# Point mutations in a minibinder directed at Fructobacillus ribonuclease HI

Target, ribonuclease HI from Fructobacillus: MIRLAIDAAYQKDSHHASAGLVLVQDGQQYQKKVRLAGCEDNHKAEFLALLWAIKSELAILKTSQLVEIISDSKILVSSMQKGYAKHYQKEVDLILALLPNPDLTFYTWVSDRKNQGPHHLAMQALQD

Starting design, an 80-residue minibinder: MRRTYEYGGHSYTVQTKLRKVIDSNGNLVTKATFLVNRDDEEDDDDDLFDPKAGYYEMIVQEKDIEAIEKENVKKFAASQ

Backbone model:
Amino acid sequence: MIRLAIDAAYQKDSHHASAGLVLVQDGQQYQKKVRLAGCEDNHKAEFLALLWAIKSELAILKTSQLVEIISDSKILVSSMQKGYAKHYQKEVDLILALLPNPDLTFYTWVSDRKNQGPHHLAMQALQD
Amino acid sequence: MRRTYEYGGHSYTVQTKLRKVIDSNGNLVTKATFLVNRDDEEDDDDDLFDPKAGYYEMIVQEKDIEAIEKENVKKFAASQ
Repeated sequence: MIRLAIDAAYQKDSHHASAGLVLVQDGQQYQKKVRLAGCEDNHKAEFLALLWAIKSELAILKTSQLVEIISDSKILVSSMQKGYAKHYQKEVDLILALLPNPDLTFYTWVSDRKNQGPHHLAMQALQD
Repeated sequence: MRRTYEYGGHSYTVQTKLRKVIDSNGNLVTKATFLVNRDDEEDDDDDLFDPKAGYYEMIVQEKDIEAIEKENVKKFAASQ
């Protein structure tokens, strides 16, 4: 089983966005961060962060049937659980198409206090 | 599907996915994967990189899924 925790950071004034990921598999932990292309709001940044994380870790994600995606965004988690988003359907569709095993991918919401690893990585990338 | 269960003074959420698979005898059977999380964690930021969850996978009949979810909650709670 792979656990993939993600978060985004967003600066409203500059439209700068960034993302962080923490991937755990077999007791091994992998961390990455990136600056995202400009985006129009903080909610979209969460979907773009997930899309980036899947692309970045696609080779590892293919090694496991079971993937848990962990986020502190209720909109992202709810949208991915339903396969529907009023304003972000394009992003939902792209994520589902890219996942190796969408039928065995779980989406779990956690409070921001339980998601600080990806948060710190996203903040580091945003400050760079 | 997603259901919440109360057990031992805590709330647990079980996420369940079903798929049809062919067993070693060539029979079409239903395989279930269950992910169990405890909902009422403390506001404590220790070990934020490795959130705990229990997962269980087995051949099931669909009529038994809720009973199995409850047993998986008990098994997960005992492992904490």

The modelled site lay mainly on the target's β-strands, which contributed R3, A5, V22, V24, L66, E68, I70 and T105 through W109. Loop residues M1, P102 through L104, V110 and S111 and helical residues Q81, R113, K114, Q116 and G117 completed it.

All structures and binding effects described here were computed rather than measured and, however plausible, remain predictions. Each step made one mutation in the baseline, meaning the best design up to that point, and was compared with it.

## Step 1: R19N

On a first assessment, R19N was predicted to weaken binding. The mutation replaced a long, positively charged side chain on the binder's second strand with a short, neutral amide. Neither the starting design nor the variant could be placed reliably on the target, so contacts offered no explanation. The starting design remained the baseline.

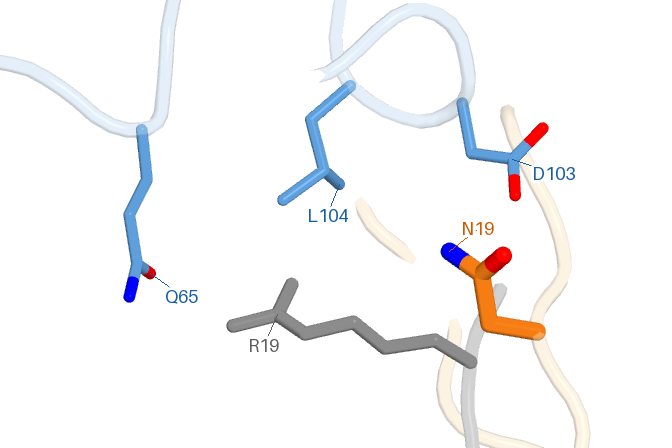
R19N with target residues Q65, D103 and L104, showing the old side chain in gray, the new one in orange and the target residues in blue. Here and below, any dashes link polar atoms that lie close in one sampled model; the discussion ignores those that don't recur across predictions.

## Step 2: P51T

The P51T variant appeared, in the model, to bind more strongly than the baseline. With proline at this loop position the binder's placement had been uncertain, whereas with threonine it adopted a defined pose in which the T51 backbone hydrogen-bonded to target R3. Proline restricts backbone geometry and lacks an amide hydrogen, so its removal may have let the loop settle against the target. P51T was carried forward.

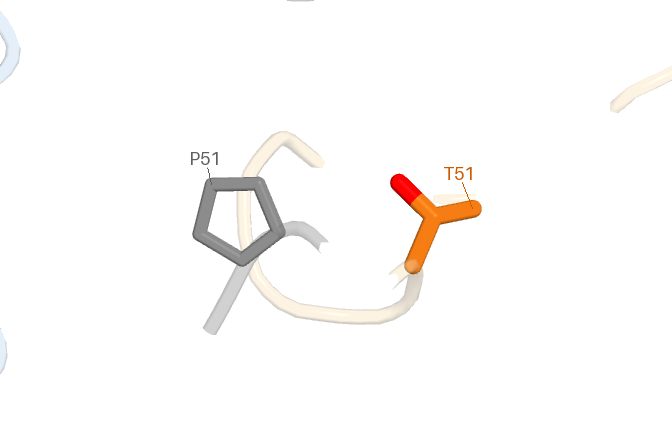
P51T with the two binders superimposed and no target residue near enough to be drawn.

## Step 3: F49D

When F49D was assessed, predicted binding fell below that of the baseline. Binder loop residue F49 had rested against target R3, V22 and V24, while D49 made only a backbone hydrogen bond to R3. Elsewhere, binder L48 gained contact with target V24, and binder D40 no longer lay against target K114. The likely cost was the exchange of a large nonpolar ring for a short carboxylate, which covers valine side chains poorly and prefers to stay hydrated. F49 was retained.

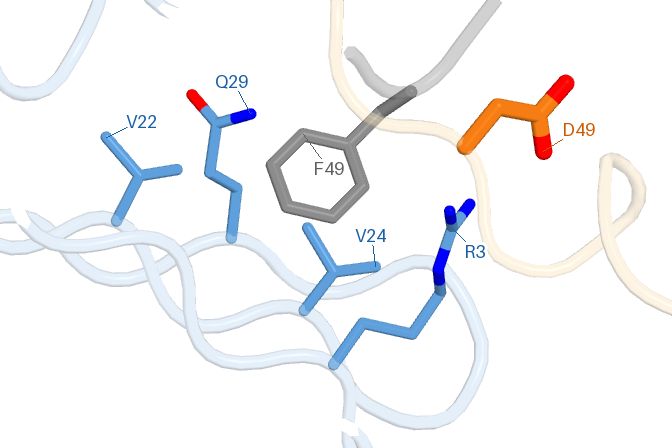
F49D with target residues R3, V22, V24 and Q29.

## Step 4: L48I

Evaluation of L48I pointed to a gain in predicted binding. In the binder loop, L48 had contacted target I70. I48 kept that contact, reached target V110 as well and formed a main-chain hydrogen bond with the backbone of target K114. Isoleucine matches leucine in size but branches closer to the backbone, which may have both suited this nonpolar patch and favored a loop conformation able to make the hydrogen bond. L48I joined the baseline.

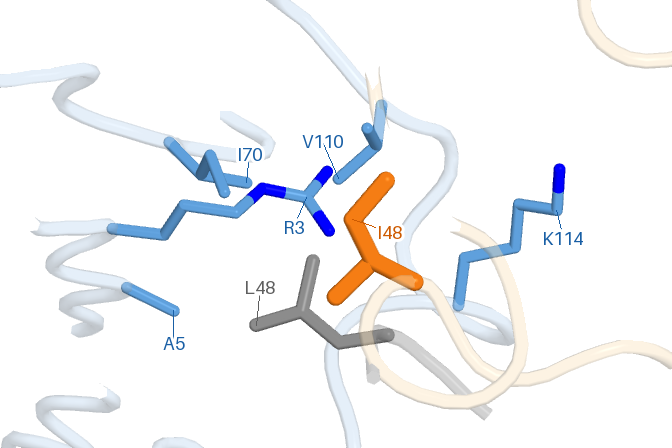
L48I with target residues R3, A5, I70, V110 and K114.

## Step 5: N37H

The N37H variant was predicted to bind far less strongly than the baseline. N37, on the binder's third strand, had formed a hydrogen bond with target E68, and with histidine there the binder no longer had a well-defined position on the target. The bulkier imidazole ring may have been unable to reproduce the amide's geometry in the space available, although no reliable structure was available to confirm this. N37 was kept.

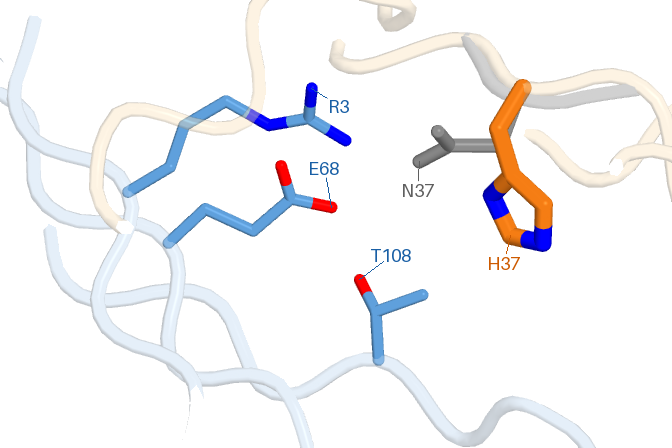
N37H with the two binders superimposed, beside target residues R3, E68 and T108.

## Step 6: A53P

With A53P, the binder outperformed the baseline in computed binding. Binder loop residue A53 had only grazed target M1, R3 and E68, whereas P53 sat firmly against M1 and R3. The proline ring presumably offered more nonpolar surface to the methionine and to the aliphatic part of the arginine, and it may also have stiffened the loop in a suitable shape. A53P was carried forward.

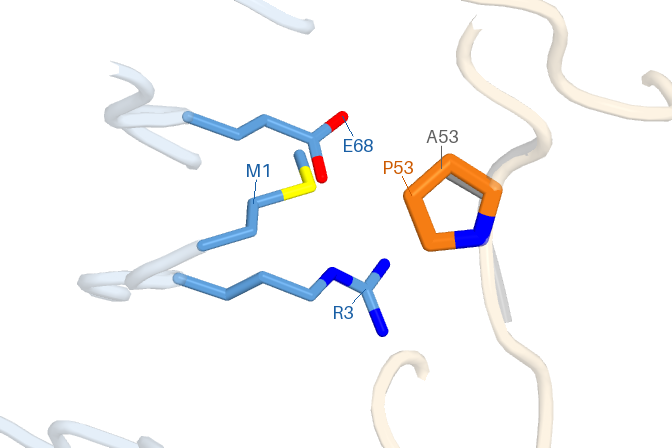
A53P with target residues M1, R3 and E68.

## Step 7: T16S

A check of T16S suggested no change in predicted binding. T16, on the binder's second strand, had made no persistent contact with the target, and S16 only brushed target F106. The methyl group that distinguishes the two residues therefore seemed to matter little to the interface. The baseline was unchanged.

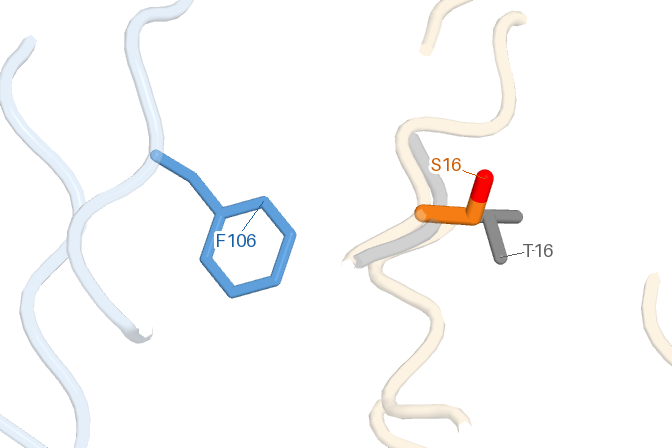
T16S with target residue F106.

## Step 8: R19Q

The R19Q variant appeared to bind about as strongly as the baseline in the model. Both side chains lay against target L104, and binder I48 gained contact with target K114. The methylene groups common to arginine and glutamine may have been sufficient at L104, with no need for a charge. The shorter asparagine had fared worse in step 1, consistent with a need for reach, although that comparison involved an earlier design with no reliable pose. R19 was retained.

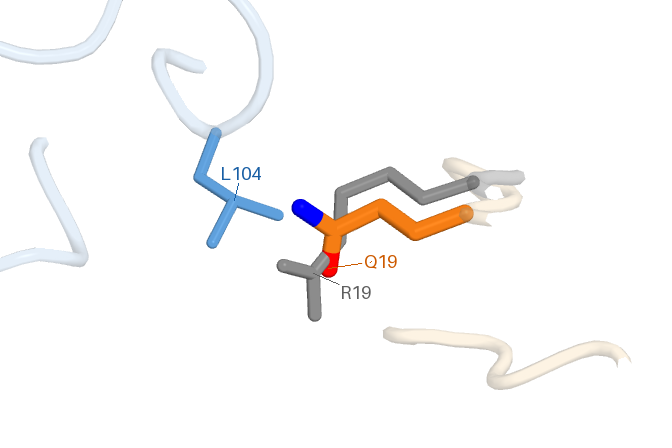
R19Q with target residue L104.

## Step 9: Y55V

On assessment, Y55V surpassed the baseline in predicted binding. Y55, on the binder's fourth strand, had contacted target M1 and L66. V55 kept only the M1 contact, and binder K17 also lost its packing against target D103, so the contacts did not account for the gain. One possibility is that a compact, β-branched residue suited the strand and was easier to accommodate beside M1. Y55V entered the baseline.

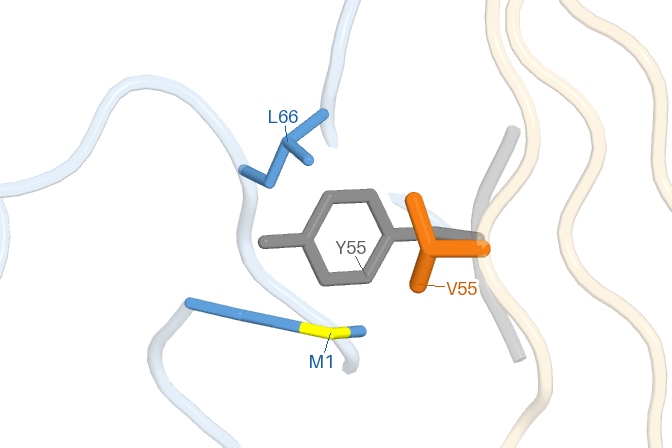
Y55V with target residues M1 and L66.

## Step 10: F49L

F49L looked neutral for predicted binding. In this baseline, binder F49 covered target R3, A5, V22, V24 and I70, and L49 kept all of these except I70. Binder K17 regained contact with target D103, binder N37 hydrogen-bonded to target R3, and the backbone of binder D46 bonded to target K114, which lost its salt bridge to binder D40. Taken with F49D, the result suggested that this position needed nonpolar bulk but not necessarily an aromatic ring. F49 stayed in place.

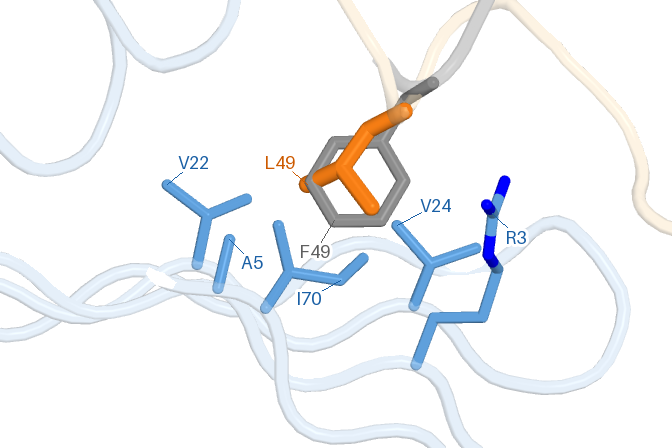
F49L with target residues R3, A5, V22, V24 and I70.

## Step 11: D46T

The D46T variant was expected to bind about as well as the baseline. Binder loop residue D46 had made only marginal contact with target K114, while T46 hydrogen-bonded to it through both backbone and side chain. Binder D40 lost its salt bridge to the same lysine, so one polar interaction may simply have been traded for another. The mutation was not adopted.

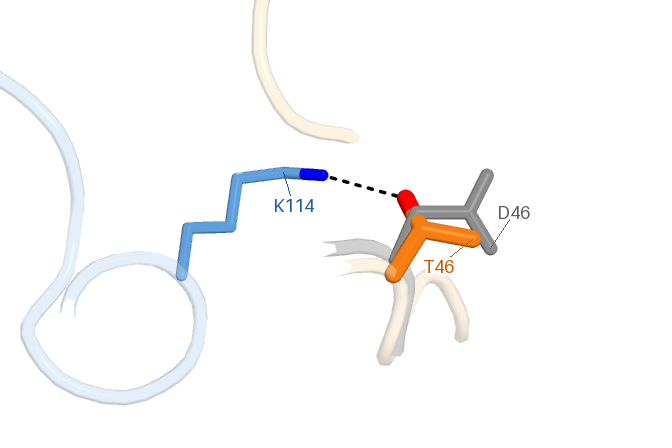
D46T with target residue K114.

## Step 12: D40L

When D40L was evaluated, modelled binding matched that of the baseline. Binder loop residue D40 had hydrogen-bonded to the backbone and side chain of target S111, and had both packed against target K114 and formed a salt bridge with it. L40 kept only the packing. However, the backbones of binder E41 and D44 gained hydrogen bonds to K114, and binder T33 reached target L104. These additions may have compensated, or the original polar bonds may have offered little advantage over hydration. D40 was retained.

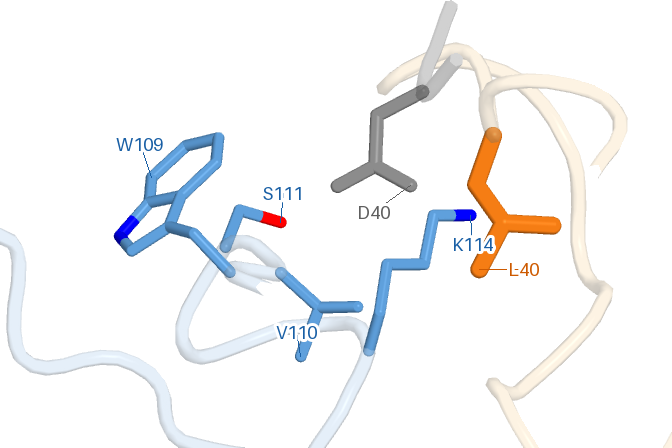
D40L with target residues W109, V110, S111 and K114.

## Step 13: L35M

Examination of L35M showed little effect on predicted binding. L35, on the binder's third strand, had lain against target M1, E68 and F106, and M35 kept E68 and F106. Binder K17, T33 and V55 gained contacts with target D103, L104 and L66, respectively. Methionine, being nonpolar and similar in volume, probably covered F106 about as well as leucine did. The baseline kept L35.

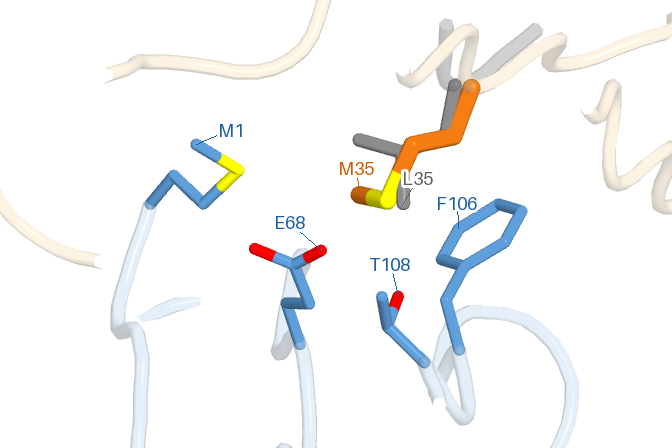
L35M with target residues M1, E68, F106 and T108.

## Step 14: L35K

The L35K variant was computed to bind far more weakly than the baseline. Like methionine, K35 lost target M1 while remaining against E68 and F106, and it added a salt bridge to E68. Around it, hydrogen bonds disappeared between binder Q15 and target T108, binder K17 and the backbone of target T105, and binder N37 and target E68. New packing of binder Q15, K17 and T33 against target Q81, D103 and L104, respectively, evidently did not compensate.

Because L35M had given up M1 without penalty, the charge was the more likely cause. An ammonium group beside F106 would be costly to desolvate, and it may have competed with N37 for E68 and disturbed the neighboring hydrogen bonds. The mutation was discarded.

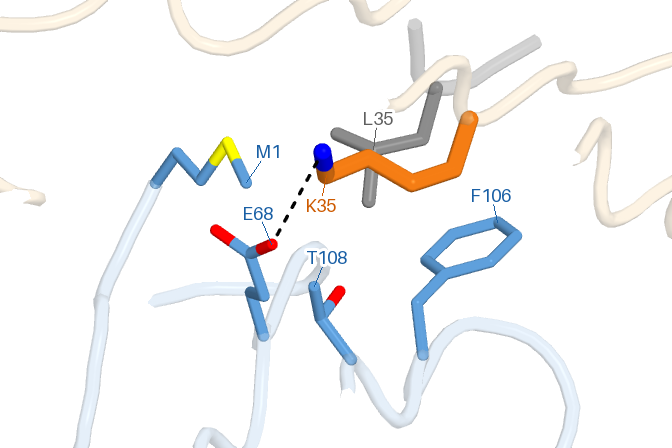
L35K with target residues M1, E68, F106 and T108.

## Step 15: D46V

With D46V, the binder performed like the baseline in predicted binding. Valine, like aspartate, only skimmed target K114, while binder K17 gained contacts with target D103 and L104. Charged, polar and nonpolar residues had now given similar results at position 46, suggesting that its side chain contributed little. D46 was kept.

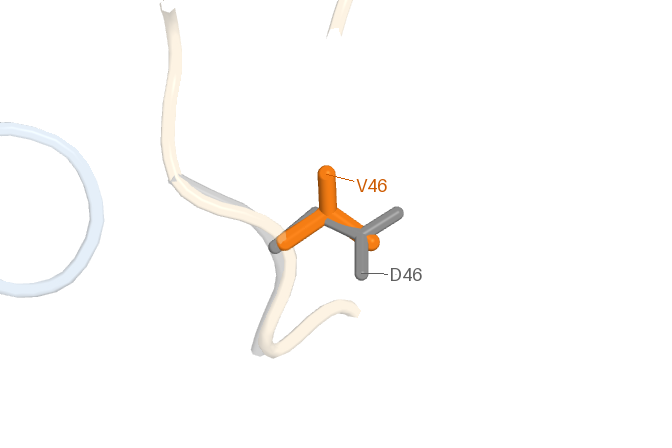
D46V, with no target residue near enough to be drawn.

## Step 16: D44E

D44E appeared neutral for computed binding. Both acidic residues formed a salt bridge from the binder loop to target K114. E44 added a backbone hydrogen bond to target R113, while binder D40 lost its salt bridge to K114. As with D46T, the loop seemed to redistribute its polar contacts without net benefit. The baseline was unchanged.

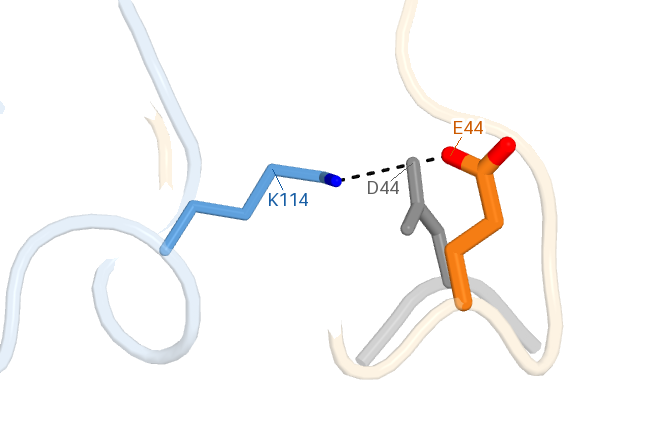
D44E with target residue K114.

## The design combining L48I, P51T, A53P and Y55V

Best design of the series: MRRTYEYGGHSYTVQTKLRKVIDSNGNLVTKATFLVNRDDEEDDDDDIFDTKPGVYEMIVQEKDIEAIEKENVKKFAASQ

This design was predicted to bind far better than the starting sequence, and its interface was modelled with confidence. The binder's second and third strands met the target around E68 and L104 through T108, while the following loop extended from target K114 across the nonpolar patch to R3 and M1.

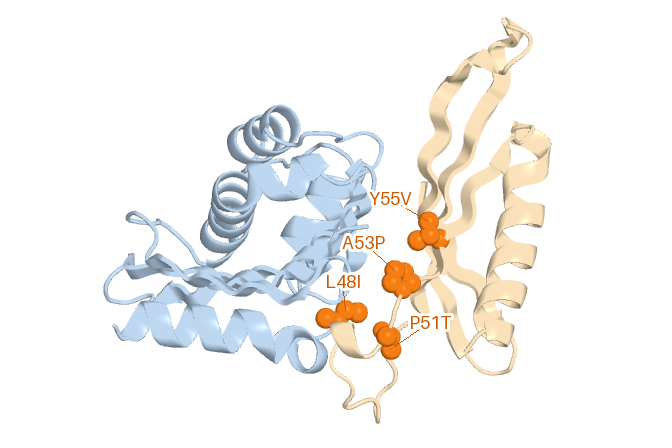
The whole complex, with the target in pale blue, the binder in pale orange and the side chains changed by L48I, P51T, A53P and Y55V as orange spheres.

## What the target wants from a binder

The predictions favored nonpolar coverage of the target's strands. Binder position 49 needed a large hydrophobic residue, phenylalanine or leucine, over target R3, A5, V22 and V24. Isoleucine was preferred to leucine at position 48, against target I70 and V110, and either leucine or methionine served at position 35, against target F106. Near target M1 and R3, the models preferred threonine to proline at binder position 51, proline to alanine at 53 and valine to tyrosine at 55.

Among polar contacts, the predictions favored keeping binder N37 paired with target E68. The hydrogen bonds from binder Q15 and K17 to the target strand spanning T105 to T108 may also matter, although neither residue was mutated. Binder positions 40, 44 and 46, around target K114, tolerated the mutations tried without gaining from them, as did position 16, and position 19 accepted arginine or glutamine beside target L104.

The predictions argued most strongly against histidine at binder position 37 and lysine at 35, and also against aspartate at 49 and, in the starting design, asparagine at 19. At positions 35 and 49 alike, a charged residue in place of a hydrophobic one was disfavored even though it made a new polar contact.